Scientist: The target is a putative SPP1 family phage head-tail adaptor from Sphingopyxis, with this sequence: MKPFVLDQKITLQRYTATQDEYGEEVRTWTDLGDERAKKFQGRGDERRQAAREQGTKTATFMMHSNARTRGLLVRDRIVHDGANWDITDVSDGSPQRGFLEATATRVVE

The starting minibinder is: SKEEYEFLAKILKRMIKIVTQSLKIVEKINKKKPSPFLTKLARIYVRIADQLTAIYEKVFKLLDSQ

Modelled complex:
């Protein structure tokens, strides 16, 4: 097993559902904090998505397990490389060596 | 009661995941063929997710603070 270098900086965010002055639901995103991560492009379910487009639409972010990341939820998002990444899965307790993985899809627009 | 709070946090996390996944499906259907029913349903799911998350945050802070 080769060692990992967490060479990417990401920001974790969570939304709160609020209402504007007209009573409409608004999602307001708040920073949870920054983490260092290793990014794996298309690692999860890349067979079909990558075959159509050699893009970075799906990625897996590996980060240290700590108080912040252990609380991460599927409703959360990752800000990385000038884009928002919607989390689709969090590998709860998967890495035995104190790591967590979040699979996310890059939001276009 | 620490073990009970750990179990509760895991349950809340899974409930939030299910509600969020359901919300995404409702929103996808509503984008293709908008309806007042699906719009209302999506709003309900967002509110449920937010309330579950508020409870989850309190439980998680109790566990983390010991």

Colleague: Nothing here is measured in a lab; every structure and every effect on binding is a computer prediction.

Scientist: Is the binder mutant Ile16Val+Arg43His+Asp50Gly predicted to strengthen or weaken binding?

Colleague: Predicted to weaken it greatly, with no reliable bound structure. In the starting design, Ile16 in helix 1 rests against the target's Leu73 and Arg75. In helix 2, Arg43 forms a salt bridge with target Glu24, while Asp50 forms one with target Arg75 and hydrogen-bonds to the target's Ala17 backbone. Glycine removes that acid and tends to destabilize helices, but the substitutions come together, so none can be singled out.

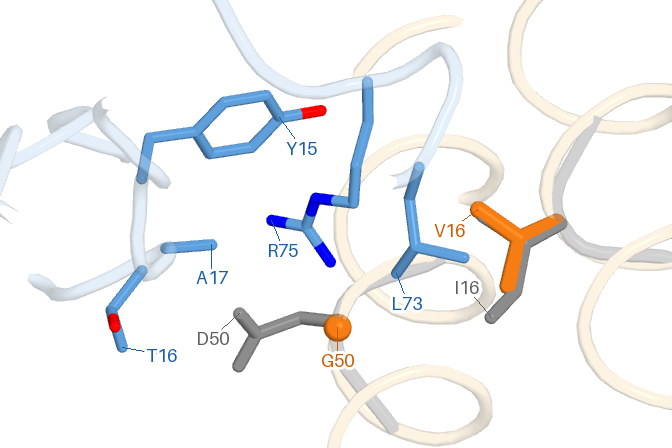
Asp50Gly and Ile16Val overlaid on the earlier pose near target Ala17, Leu73 and Arg75, with old side chains gray, new ones orange and target residues blue. Each close-up shows one of several predicted models, with close polar atoms joined by dashes; only those that persist from model to model count as bonds in the text.

Scientist: Does Lys17Leu disrupt the binder's association with the target?

Colleague: Yes, association is predicted to suffer. Lys17, in helix 1, lies against the target's Val74 and forms a salt bridge with its Asp89. Leucine keeps the nonpolar contact but has no charge to offer Asp89, which probably explains the loss.

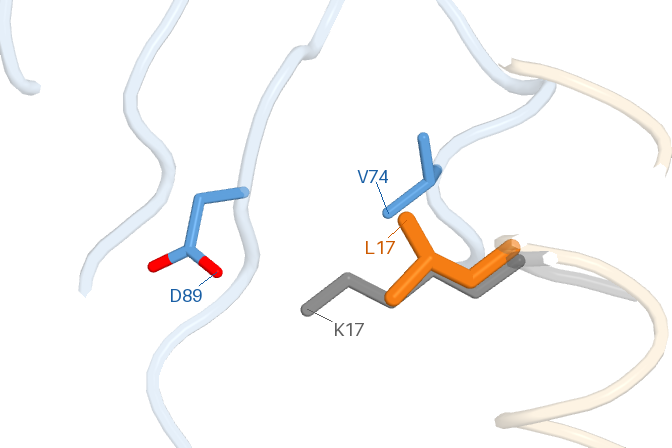
Lys17Leu beside target Val74 and Asp89.

Scientist: With Ala49Ile, would the binder hold on more firmly?

Colleague: Yes, more firmly in the prediction, so this becomes the running best. Ala49, in helix 2, hydrogen-bonds to target Arg75 through its backbone. Isoleucine instead lays its side chain against that arginine, whose long stem can make a good nonpolar partner. The surroundings shift too: binder Val46 and Thr53 gain contact with target Tyr15 and Arg14, while binder Lys13 and Tyr56 lose hydrogen bonds to the backbone of target Arg70 and Gly71.

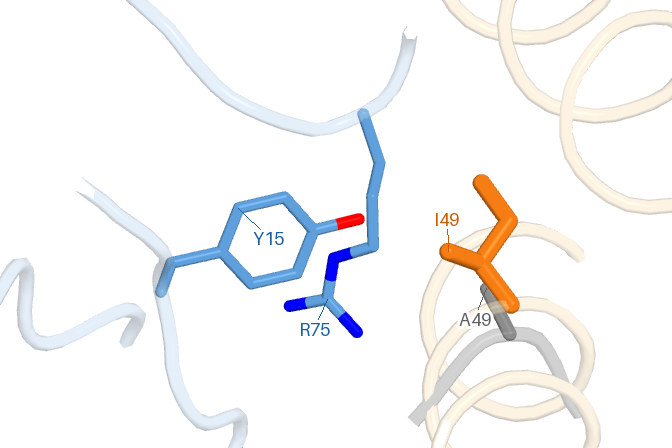
Ala49Ile beside target Tyr15 and Arg75.

Scientist: With Lys13Ile+Lys24Glu+Asp50Phe, is binding tightened or loosened?

Colleague: Loosened a great deal, by the look of the prediction, which finds no convincing complex. In the running best, helix 1's Lys13 touches target Leu73, and its Lys24 lies against target Asp86 and hydrogen-bonds to the neighboring Ile87 backbone. Glutamate there would put one acid beside another, while phenylalanine at 50 gives up the salt bridge to target Arg75. Any of the three could contribute.

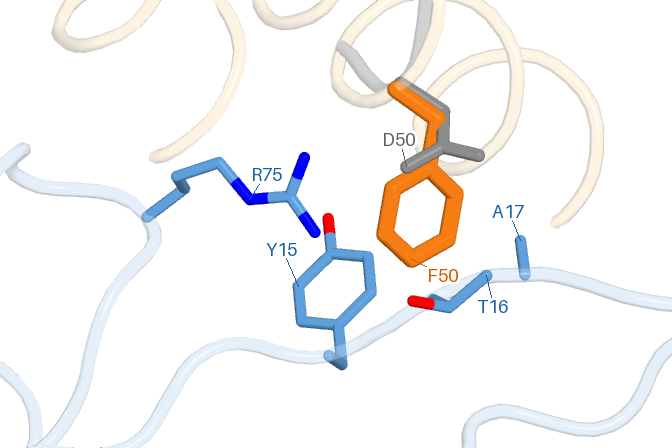
Asp50Phe overlaid on the earlier pose near target Tyr15, Thr16, Ala17 and Arg75.

Scientist: Does Asp64Tyr strengthen binding?

Colleague: No, predicted binding gets weaker. Asp64, near the end of helix 2, forms a salt bridge with target Arg70. Tyrosine still hydrogen-bonds to that arginine and leans against it, but a neutral ring seems a poor trade for the opposite charge.

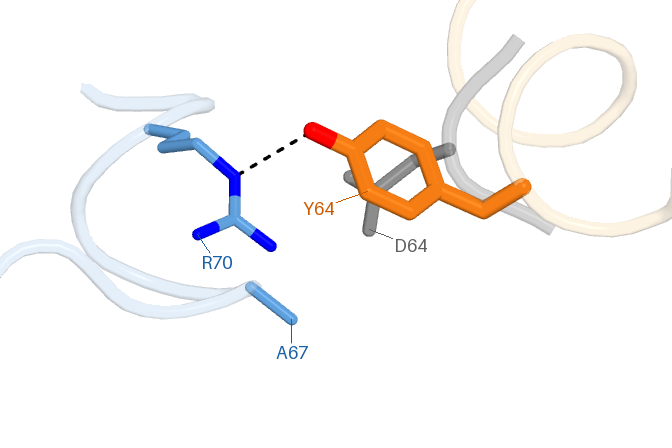
Asp64Tyr beside target Ala67 and Arg70.

Scientist: Is the Lys17Tyr mutant predicted to bind more strongly or more weakly?

Colleague: More weakly, according to the prediction. Like leucine, tyrosine keeps the contact with target Val74 and loses the salt bridge to target Asp89. Binder Asp50 gains a contact with target Ala17, apparently without compensating. Both results suggest that the lysine's charge is useful.

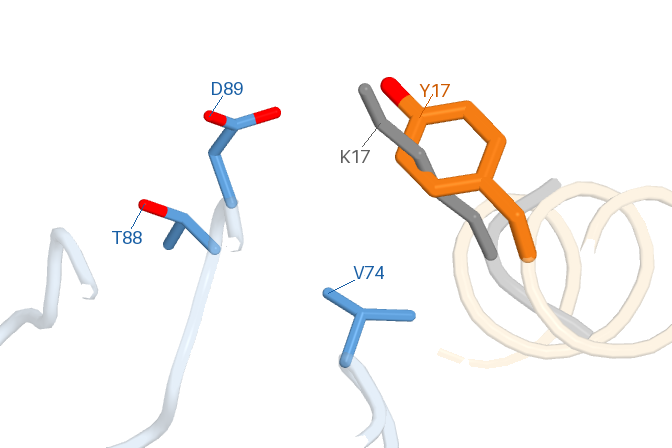
Lys17Tyr beside target Val74, Thr88 and Asp89.

Scientist: Does Ile49Trp disrupt association?

Colleague: Yes, the predicted disruption is severe, and no trustworthy binding arrangement emerges. Isoleucine sits against target Arg75, and tryptophan is probably too bulky for that space. The position seems to favor something larger than alanine, but only up to a point.

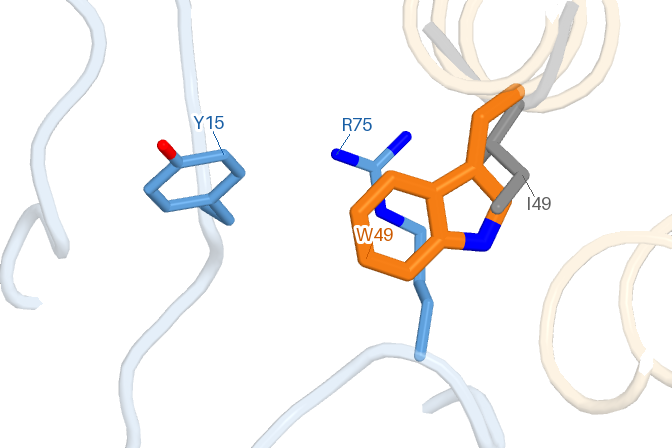
Ile49Trp beside target Tyr15 and Arg75.

Scientist: Would Arg43Lys give the binder a firmer hold?

Colleague: No, it is expected to hold about as firmly as before. In the running best, Arg43 in helix 2 rests against target Glu25 and no longer has its original salt bridge. Lysine keeps both the contact and the positive charge, so little changes.

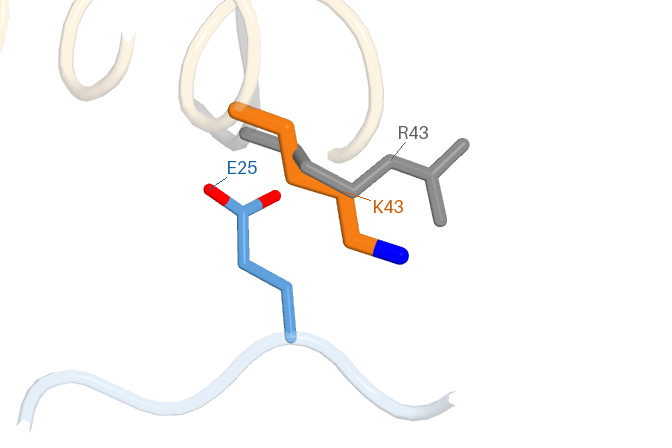
Arg43Lys beside target Glu25.

Scientist: Does Lys17Val+Thr20Val+Tyr56Phe tighten or loosen binding?

Colleague: Seemingly neither, in the prediction, so the running best stands. Val17 keeps touching target Val74 but loses the salt bridge to Asp89. Nearby in helix 1, Val20 adds target Arg75 to threonine's contact with Val74. In helix 2, Phe56 adds target Gly71 to tyrosine's contact with Leu73. Given the other results at 17, a loss there may be cancelling a gain elsewhere.

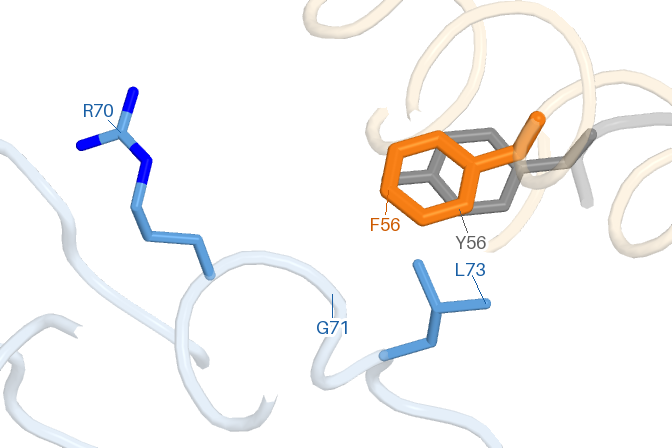
Tyr56Phe beside target Arg70, Gly71 and Leu73.

Scientist: Does Ile16Ala strengthen binding?

Colleague: No, predicted binding stays about the same. Alanine still touches target Leu73 but no longer reaches Arg75. Meanwhile, binder Arg43 and Tyr56 gain hydrogen bonds to the backbone of target Gly23 and Arg70, which may compensate. Isoleucine's full size appears dispensable here.

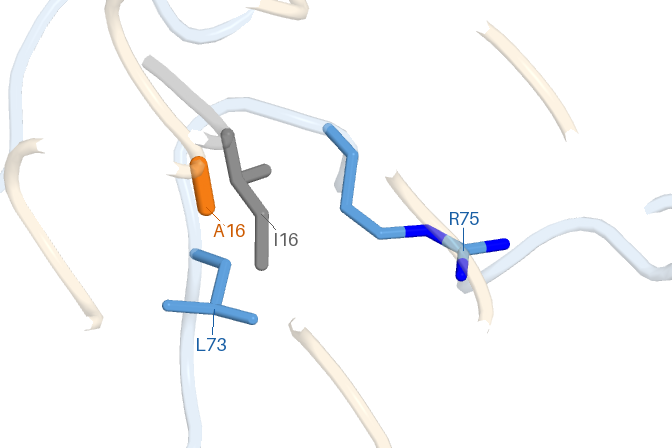
Ile16Ala beside target Leu73 and Arg75.

Scientist: Is Ile16Met+Lys31Arg+Arg43Leu predicted to strengthen or weaken binding?

Colleague: Predicted to weaken it sharply. Yet Met16 still touches target Leu73 and Arg75, Leu43 still touches target Glu25, and binder position 31 in helix 1 has no stable contact with either side chain. Binder Lys13 loses target Leu73, and binder Glu27 comes near the like-charged Glu25, but the contacts don't really explain so large a drop.

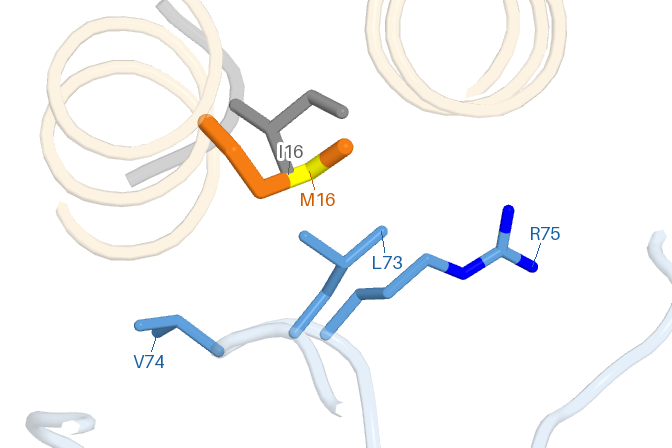
Ile16Met beside target Leu73, Val74 and Arg75.

Scientist: Does Arg47Lys disrupt association?

Colleague: No, predicted association is essentially unaffected. Arg47, in helix 2, only grazes target Gln19 and Glu25 in the running best, and lysine makes no lasting contact. There seems to be little to lose.

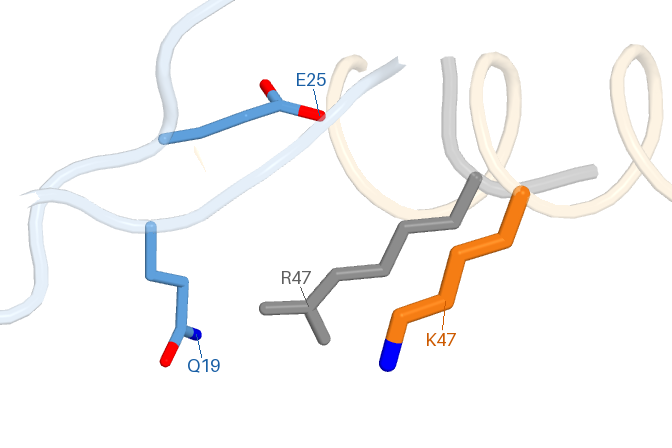
Arg47Lys near target Gln19 and Glu25.

Scientist: With Arg43Ala, would the binder hold on more firmly?

Colleague: No, about as firmly as before, by prediction. Even alanine keeps the contact with target Glu25. Since lysine is tolerated too, neither arginine's length nor its charge looks necessary in this design.

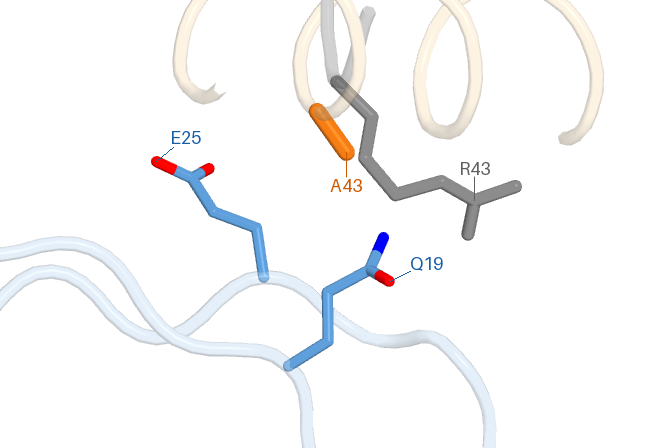
Arg43Ala near target Gln19 and Glu25.

Scientist: With Tyr56Phe alone, is binding tightened or loosened?

Colleague: Tightened, by the look of the prediction, and it joins Ala49Ile in the running best. The ring keeps its contact with target Leu73 and adds Gly71, while binder Lys13 regains its hydrogen bond to the target's Arg70 backbone. Tyrosine's hydroxyl has no hydrogen bond to the target in the preceding design, so removing it may let the ring settle closer. This also suggests that Lys17Val+Thr20Val masks the benefit in the earlier combination.

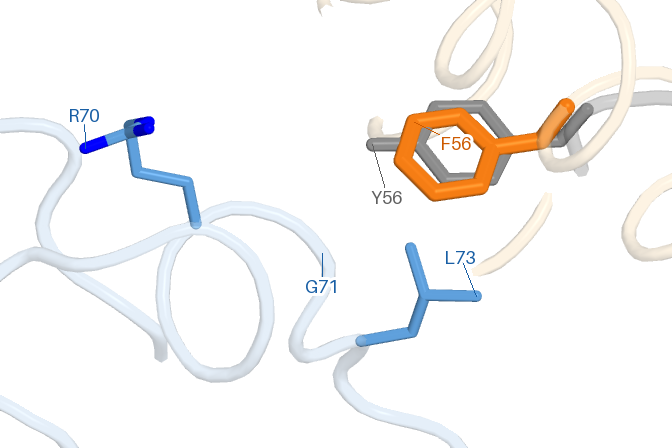
Tyr56Phe beside target Arg70, Gly71 and Leu73.

Scientist: Does Gln21Leu+Lys24Arg+Phe60Met strengthen binding?

Colleague: Yes, it strengthens predicted binding, and all three carry forward into the running best. In helix 1, Gln21 only brushes target Thr88, whereas leucine meets the nonpolar Val74. Arg24 keeps lysine's hydrogen bond to the target's Ile87 backbone, adds one to the Val74 backbone, and forms a salt bridge with Asp86, as suits arginine's broad, charged tip. In helix 2, Met60 keeps phenylalanine's contact with target Arg70 but loses Ala67 and Gly71. The helix 1 gains are a plausible cause, though no mutant separates the three.

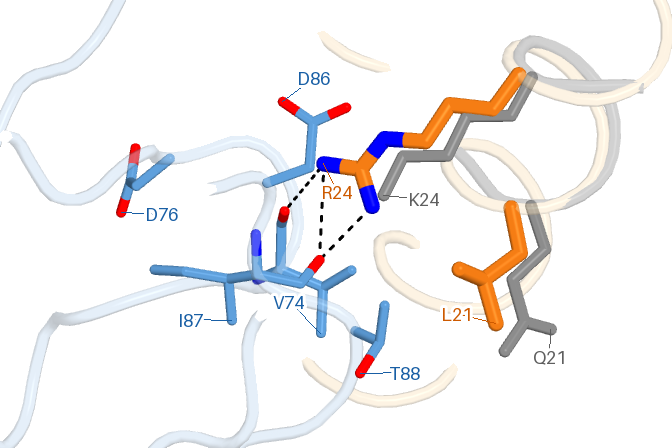
Lys24Arg and Gln21Leu beside target Val74, Asp86, Ile87 and Thr88.

Scientist: Is the Val46Glu mutant predicted to bind more strongly or more weakly?

Colleague: Far more weakly, with the prediction unable to place the binder confidently. Val46, in helix 2, rests against target Glu25. Glutamate would replace a small nonpolar group with a negative charge beside another, so repulsion and the cost of burying a charge are likely reasons.

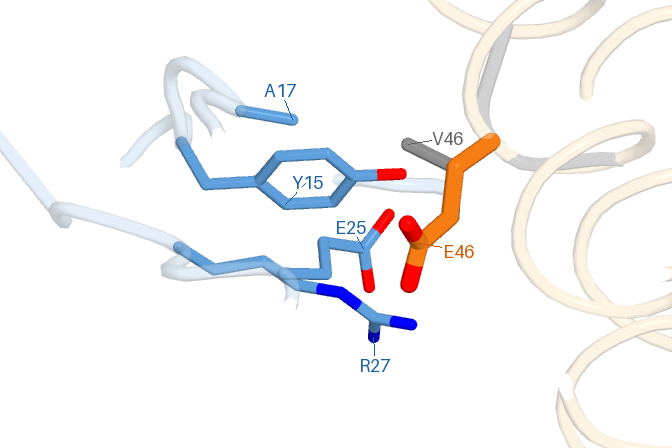
Val46Glu overlaid on the earlier pose near target Tyr15, Ala17, Glu25 and Arg27.

Scientist: Does Ile16Trp disrupt association?

Colleague: Yes, drastically in the prediction, which yields no dependable complex. Ile16 fits against target Leu73 and Arg75. With alanine tolerated and tryptophan not, the likely problem is a lack of room for the large ring.

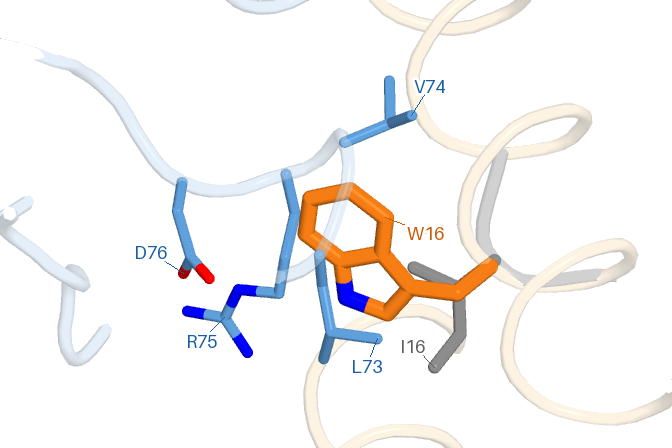
Ile16Trp overlaid on the earlier pose near target Leu73, Val74, Arg75 and Asp76.

Scientist: Would Leu23Lys+Arg24Phe+Met60Tyr give a firmer hold?

Colleague: No, the predicted hold is much less firm, and the bound arrangement is uncertain. Leu23, in helix 1, lightly touches target Tyr15 and Arg27, so lysine could bring like charges together. Phenylalanine cannot reproduce Arg24's hydrogen bonds or its salt bridge to target Asp86, and tyrosine puts a ring where Met60 meets target Arg70. Losing Arg24 is a reasonable suspect, but its share can't be isolated.

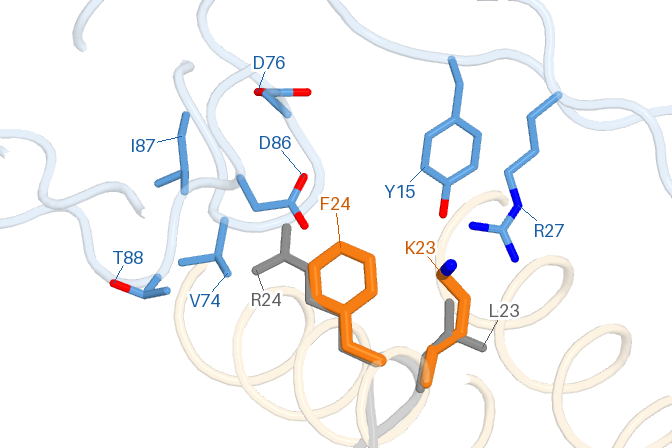
Arg24Phe and Leu23Lys overlaid on the earlier pose near target Tyr15, Arg27, Val74, Asp86 and Ile87.

Scientist: Which design comes out best overall?

Colleague: The one carrying Gln21Leu+Lys24Arg+Ala49Ile+Tyr56Phe+Phe60Met. It is predicted to bind far better than the starting design, with a confidently modelled interface.

Its sequence is: SKEEYEFLAKILKRMIKIVTLSLRIVEKINKKKPSPFLTKLARIYVRIIDQLTAIFEKVMKLLDSQ

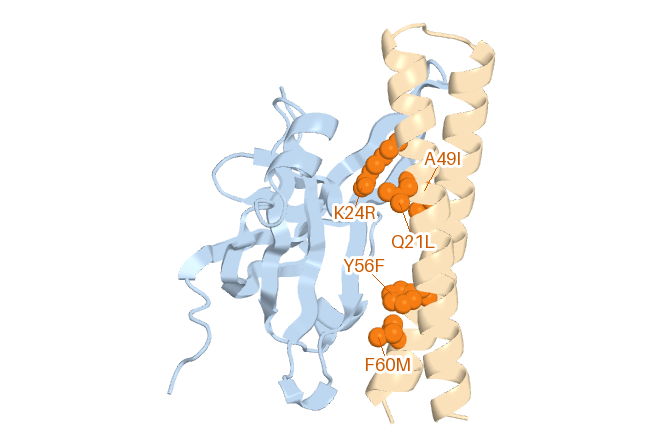
The final complex, with the target pale blue, the binder pale orange and side chains that differ from the start as orange spheres.

Scientist: What does this target want from a binder?

Colleague: The predictions favor two helices that cover the target's stretch from Arg70 to Arg75 with nonpolar side chains of the right size. The clearest gains are isoleucine at binder position 49, against target Arg75, and phenylalanine at 56, against target Gly71 and Leu73. Binder Ile16, Thr20 and Leu21 cover more of that stretch, with Met60 at Arg70.

Around this patch, they favor matching charges. Single substitutions support binder Lys17 for target Asp89 and binder Asp64 near target Arg70, although the latter salt bridge is not evident in the final model. Binder Arg24 pairs with target Asp86 and binder Asp50 with target Arg75, but both are only ever changed alongside other residues. The final model also pairs binder Glu27 and Glu57 with target Arg27 and Arg14. Binder position 43 accepts lysine or alanine, 47 accepts lysine, and 16 can shrink to alanine.

What the predictions disfavor is tryptophan at binder positions 16 or 49, glutamate at 46 beside the target's Glu25, and trading the charges at 17 or 64 for neutral bulk.